# Designing an antibody Fv against UPF0102 protein EBS_0418

An aspartate flanked by two nearby prolines marks a loop of the bacterial UPF0102 protein EBS_0418, the target of this antibody Fv. Every structure and outcome here comes from a model's prediction, not from an experiment.

Target: MARTQQDGQRSERQAEDWLRSRGLVLVARNHRCRQGEIDLVMRDGDTLVFIEVRLRRHTGFGGAIASVDRRKQQRLIAAARHWLHRHPWDGPCRFDVVGLDGGQEPEWIRNAFDAG

Starting design: VH: EVQLVESGGGLVQPGGSLRLSCAASGFTIGDFKINWVRQAPGKGLEWVGEIRSKIQLGTTHYAESVKGRFTISRDDSKNSLYLQMNSLKTEDTAVYYCARLARQPYADDPGGKPKDPWGQGTTVTVSS VL: DIVMTQTPLSLSVTPGQPASISCKSSQSLLDEDGYSYLNWVLQKPGQSPQRLIYEASKRASGVPDRFSGSGSGTDFTLKISRVEAEDVGVYYCMQQYSPTTFGQGTKLEIK

Structure prediction before any mutation:
Amino acid sequence: MARTQQDGQRSERQAEDWLRSRGLVLVARNHRCRQGEIDLVMRDGDTLVFIEVRLRRHTGFGGAIASVDRRKQQRLIAAARHWLHRHPWDGPCRFDVVGLDGGQEPEWIRNAFDAG
Amino acid sequence: EVQLVESGGGLVQPGGSLRLSCAASGFTIGDFKINWVRQAPGKGLEWVGEIRSKIQLGTTHYAESVKGRFTISRDDSKNSLYLQMNSLKTEDTAVYYCARLARQPYADDPGGKPKDPWGQGTTVTVSS
Amino acid sequence: DIVMTQTPLSLSVTPGQPASISCKSSQSLLDEDGYSYLNWVLQKPGQSPQRLIYEASKRASGVPDRFSGSGSGTDFTLKISRVEAEDVGVYYCMQQYSPTTFGQGTKLEIK
């Protein structure tokens, strides 16, 4: 089954809505720079959260986090640093992964990886 | 609950070296920008330098008066940062503070008010 | 560096009276997103400094509401509506738009 850009955008909105129901506050959508893109930037209290949204349907052992390889992590980190360069944030940050599986409850992996 | 504690102050001769420590408790020091601020006897506050968070690669910046002589570093395993002071001058005589000084103070408790921890200070005296 | 100029450098105030401290910066402290990088810091006798005001007008944790900050761009004011004995100390404006700098300080004393 082929993915479309509309399916990706629908998935990101679904993740955003679910994360809002969990108490997170939206800061930005689809932050882009030359090196990468962040699907969602949200606040969890005083922590700034950079979020990658993934479709879980065909993931193997390890779930949504296994589908964010080192190359993708580096692109997310680069995009996060670009965002931080442009915005006055001196506090904690983290990277989360949200895996979606159609109508089932999302898999939310907090602190999925470190920026090192 | 959240604290910063400086140590390592003392008496040194001009041209000497000294290393100050700043230990954090109640929060992860590498998650924040941390500053060194000093106060000479009978004088006002002077910013010395900063180290940025781990995600910002621990980038450091210094006041012109100390650039090339002072170095800030962080040891995440000890939840501590250091100020290495070399080629000390009598003008460096001061109480040295570490402080979080984020542009927006943070609440470390859920629902708490924003906090802005400062250490108690450690005294450096540079004299013959 | 951005130069921060405070006036007056000293105040002597009768308890219960208002006090006002001015701070001028050599360039604007307001960014394009509307953040103002101006803070007020108090150092009480024998104590470490503590932040009173951030973002020009927002009170830090535990700061009484008799303290208020105002101003934008280059001109800023700290007001104490009714000075109390515990308010004695040295007040600094501090900018964080570029490398952090402080004003000279304003010593507040009780008459």

HC and LC mark the binder's heavy and light chains, each numbered sequentially. At the start, that aspartate, target D90, forms salt bridges with HC K33 and HC R103. Aromatic binder residues rest against target P88 and P92, while HC I55 meets a hydrophobic patch.

## Design 1: LC Y35->F

Q: LC Y35, in CDR-L1, rests against target P88. Is the binder worse after LC Y35->F?

A: Yes, it is predicted to bind far worse than the start. No reliable pose emerges, so the missing hydroxyl may matter, but the contacts cannot show why.

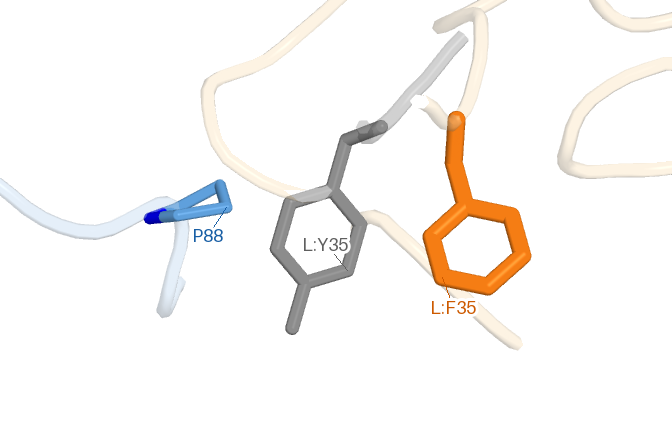
LC Y35->F is overlaid on the earlier pose, with the old side chain gray, the new one orange and target P88 blue. Dashes in these pictures mark polar contacts in a single prediction; the description keeps to bonds found in a majority of the models.

## Design 2: HC D31->R

Q: HC D31, in CDR-H1, touches target P92. Following HC D31->R, how does the binder compare with the start?

A: Its computed binding is far worse, and its placement on the target is uncertain. The reversed charge or the added length could be responsible.

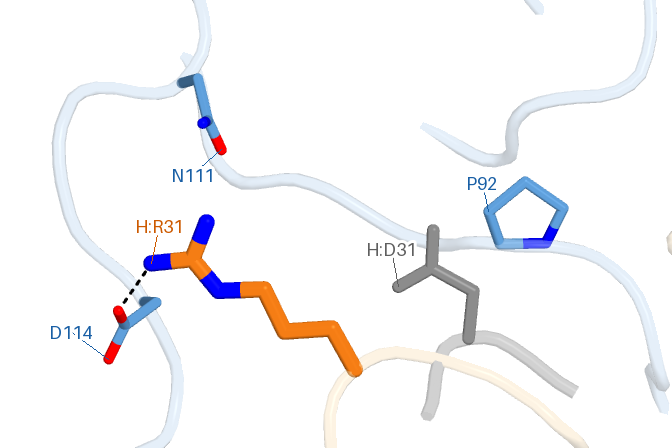
HC D31->R is shown with target P92, N111 and D114.

## Design 3: HC F32->Y

Q: HC F32, in CDR-H1, lies against target G91 and P92. Is HC F32->Y positive, negative or null for affinity?

A: Positive, by prediction, and the substitution is kept. The ring touches the same two residues. Its new hydroxyl may suit the polar surroundings, though these contacts alone do not explain the gain.

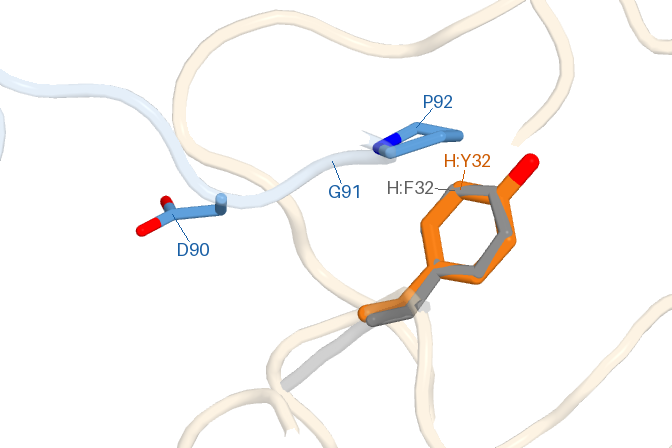
HC F32->Y is shown with target D90, G91 and P92.

## Design 4: HC A107->S

Q: HC A107, in CDR-H3, now only grazes target D46. Does HC A107->S make a worse binder than the best design so far?

A: Yes, modelled binding is worse. Serine finds no lasting target contact, so its hydroxyl seems to add polarity without gaining a partner.

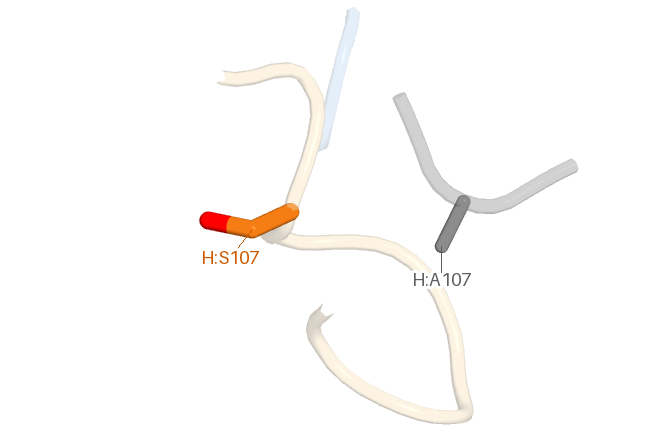
HC A107->S is shown with the old binder overlaid on the new pose.

## Design 5: HC K113->V

Q: HC K113, in CDR-H3, has no stable contact with the target. How does binding compare after HC K113->V?

A: It is predicted to be better, and the substitution is carried forward. Valine makes no stable contact either, but the loop's other contacts change. HC R103 gains a backbone-to-backbone hydrogen bond with target D90, and HC Q104 bonds to the backbone of target D46 and touches target W89. HC Y106 gives up its packing against target D46 and its bonds to the backbone of target D90 and G91. The branched valine probably acts indirectly, by favoring another loop shape.

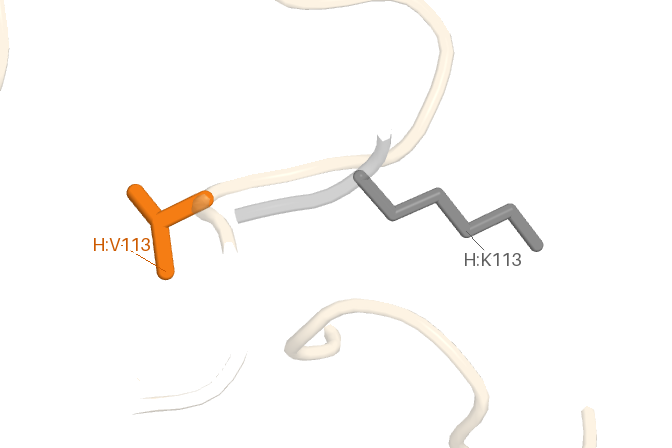
HC K113->V is shown with the old binder superimposed on the new pose.

## Design 6: HC Y32->N

Q: HC Y32 now hydrogen-bonds to target D46 while covering target G91 and P92. How does HC Y32->N rate for affinity?

A: Strongly negative, as computed. Asparagine retains only target P92, the pose shifts, and the new hydrogen bonds of HC R103 and HC Q104 disappear. It is probably too short to do both of tyrosine's jobs.

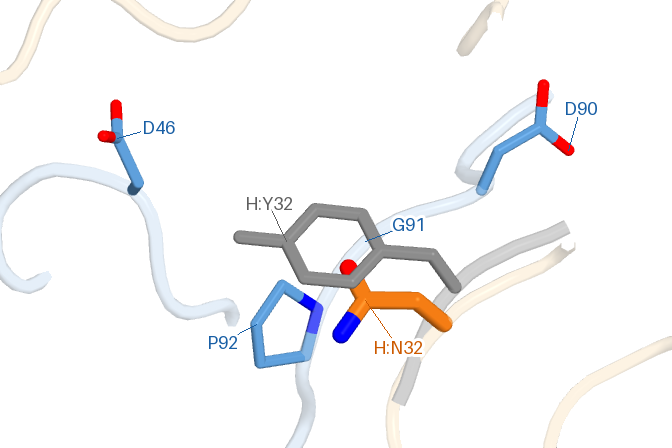
HC Y32->N is shown with target D46, D90, G91 and P92.

## Design 7: HC I55->F

Q: HC I55, in CDR-H2, nestles against target L84, C93, F95 and A115, and its backbone bonds to target R81. Is the binder worse after HC I55->F?

A: No, it is expected to bind about the same, and isoleucine stays. Phenylalanine keeps those contacts and adds target F50 and A80. The patch apparently accepts a larger hydrophobic group without rewarding it.

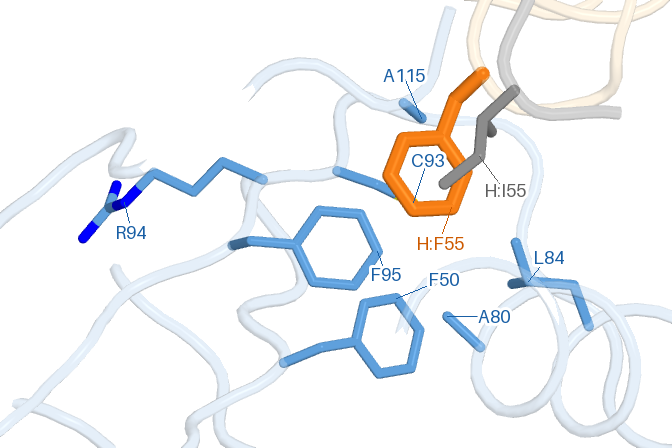
HC I55->F is shown with target residues including F50, A80, L84 and F95.

## Design 8: HC K54->N

Q: HC K54, in CDR-H2, has no persistent target contact at this stage. Following HC K54->N, how does the binder compare?

A: It binds comparably in the model, and lysine stays. Asparagine just brushes target R81, suggesting that neither side chain contributes much.

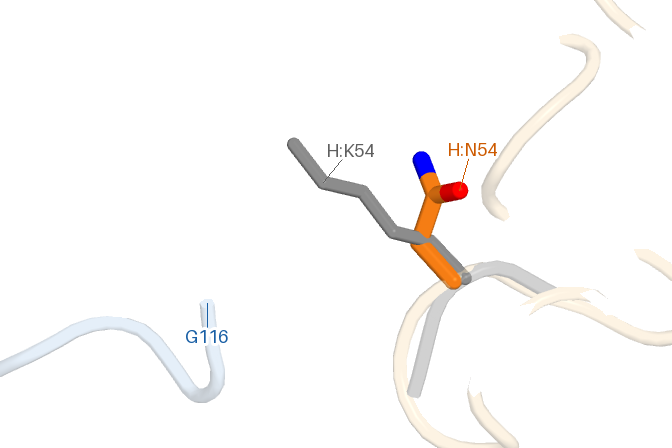
HC K54->N is shown with target G116.

## Design 9: LC D33->Y

Q: LC D33, in CDR-L1, hydrogen-bonds to target H87. Is LC D33->Y positive, negative or null?

A: Most likely null for predicted affinity, so it is not kept. Tyrosine leans against the same histidine, perhaps trading a hydrogen bond for packing of similar worth.

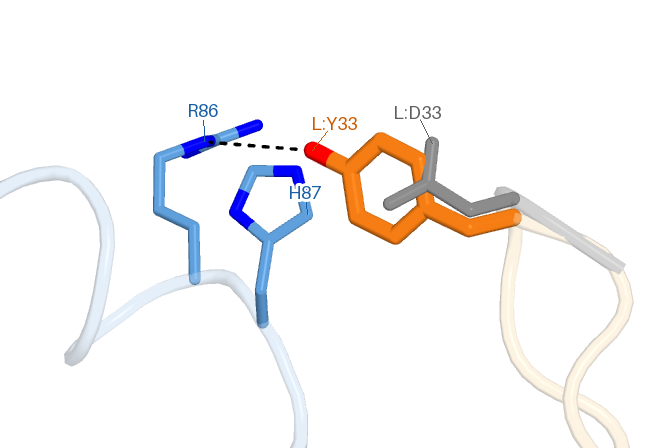
LC D33->Y is shown with target R86 and H87.

## Design 10: HC A102->T

Q: HC A102, in CDR-H3, sits against target D90. Does HC A102->T weaken binding?

A: No, computed binding is about the same, and alanine stays. Threonine still touches target D90, although HC Q104 and HC P105 lose some contacts. There seems to be room for a slightly larger residue.

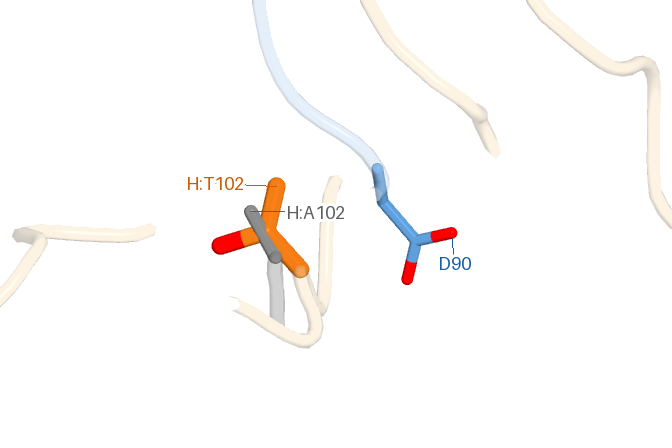
HC A102->T is shown with target D90.

## Design 11: HC Y106->R

Q: HC Y106, in CDR-H3, now packs against target V27 and W89. How does HC Y106->R compare with the best design so far?

A: It is predicted to bind far worse. Arginine only skims target R43, and the hydrogen bonds from HC Q104 to target D46 and LC D33 to target H87 vanish. Losing a ring from a hydrophobic surface and bringing two positive charges together probably both hurt.

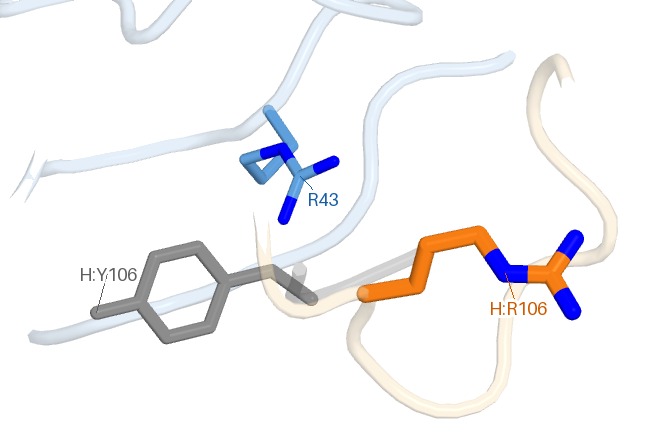
HC Y106->R is shown with target R43, the old binder overlaid on the new pose.

## Design 12: LC Y35->R

Q: LC Y35 still rests on target P88. How does LC Y35->R rate for affinity?

A: Negative, by prediction. Arginine holds no steady contact, and HC R103 and HC Q104 each lose a hydrogen bond. A flexible, charged chain seems a poor replacement for tyrosine against proline.

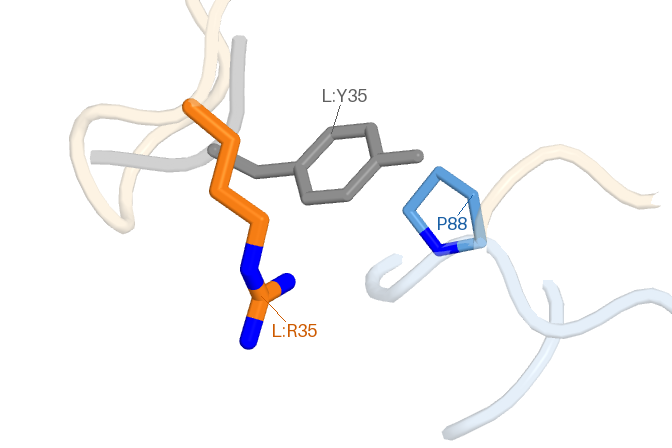
LC Y35->R is shown with target P88.

## Design 13: LC Y35->L

Q: Is the binder worse when LC Y35->L replaces that same partner of target P88 with an aliphatic side chain?

A: Yes, modelled binding is far worse. Leucine loses the proline contact, and the same heavy-chain bonds break. With phenylalanine and arginine also faring poorly, this position appears to need tyrosine's ring and hydroxyl together.

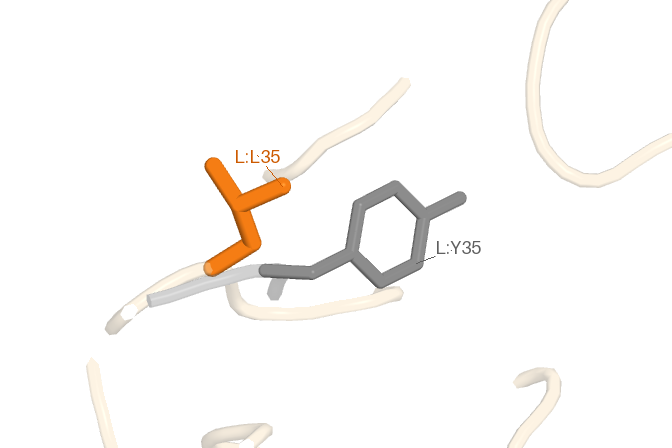
LC Y35->L is shown with the old binder overlaid on the new pose.

## Design 14: HC Y32->F

Q: HC Y32 bonds to target D46 and covers target G91 and P92. Following the reversion HC Y32->F, how does the binder compare?

A: It is expected to bind far worse, and no dependable pose is found. Phenylalanine cannot make that hydrogen bond, a plausible cause. The starting design does find a pose with phenylalanine, so the hydroxyl may matter more once HC V113 is present.

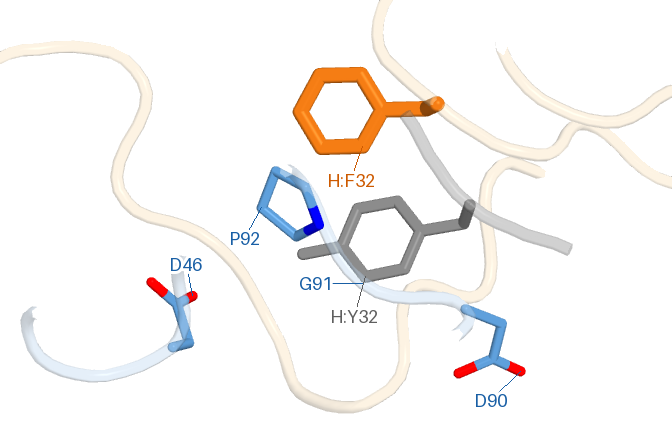
HC Y32->F is shown with target D46, D90, G91 and P92.

## Design 15: HC R103->W

Q: HC R103, in CDR-H3, touches target P88 and holds target D90 through packing, backbone hydrogen bonds and a salt bridge. Is HC R103->W positive, negative or null?

A: Negative for computed affinity. Tryptophan preserves the packing and backbone bonds, which points to the lost salt bridge as the likely cost.

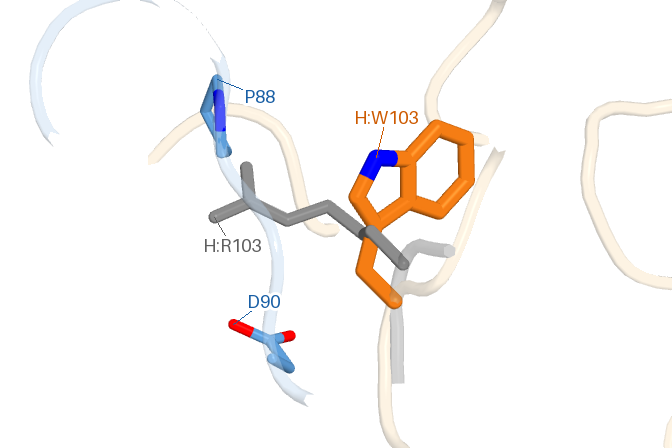
HC R103->W is shown with target P88 and D90.

## Design 16: LC D31->H

Q: LC D31, in CDR-L1, scarcely reaches target P88. Is the binder worse after LC D31->H?

A: No, it is predicted to bind better, and the substitution is kept. Histidine packs against target P88, while LC D33 loses its bond to target H87. Another ring against the proline probably outweighs that loss.

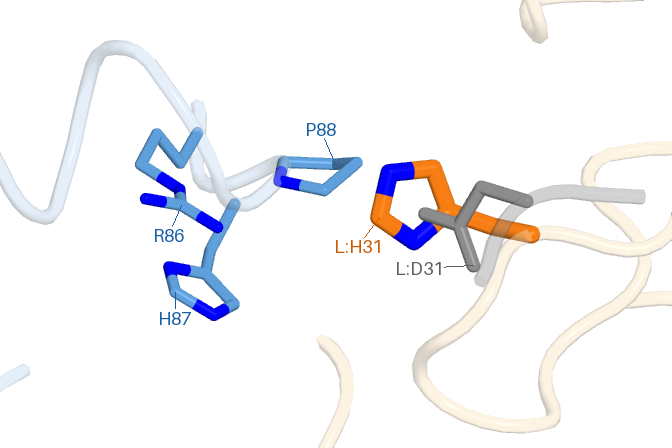
LC D31->H is shown with target R86, H87 and P88.

## The best design

The best design combines HC F32->Y, HC K113->V and LC D31->H. It is predicted to bind far better than the start, with a confidently modelled interface.

Final design: VH: EVQLVESGGGLVQPGGSLRLSCAASGFTIGDYKINWVRQAPGKGLEWVGEIRSKIQLGTTHYAESVKGRFTISRDDSKNSLYLQMNSLKTEDTAVYYCARLARQPYADDPGGVPKDPWGQGTTVTVSS VL: DIVMTQTPLSLSVTPGQPASISCKSSQSLLHEDGYSYLNWVLQKPGQSPQRLIYEASKRASGVPDRFSGSGSGTDFTLKISRVEAEDVGVYYCMQQYSPTTFGQGTKLEIK

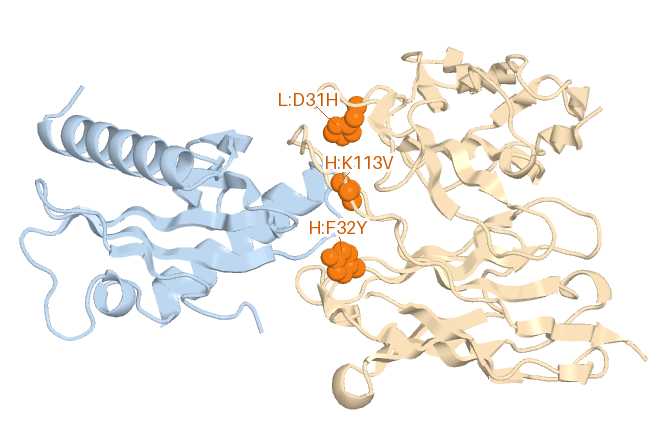
The whole final complex is shown with the target pale blue, the binder pale orange and the changed side chains as orange spheres.

## What this target wants

The predictions favor a binder that surrounds the target loop from P88 to P92. Target D90 pairs with positive side chains at HC 33 and HC 103. The prolines suit rings: LC H31 and LC Y37 meet target P88, and HC Y32 covers target P92 while bonding to target D46. Tyrosine is also preferred at LC 35, although it is not among the final contacts.

Beside the loop, the models favor an aromatic HC 106 against target V27, L48 and W89, and accept either isoleucine or phenylalanine at HC 55. Valine at HC 113 seems to help by shaping CDR-H3.

They disfavor removing the hydroxyl or ring at HC 32 or LC 35, giving up the HC R103 salt bridge, and placing arginine at HC 31 or HC 106 or serine at HC 107. Extra bulk at HC 55, HC 102 or LC 33 brings no predicted gain.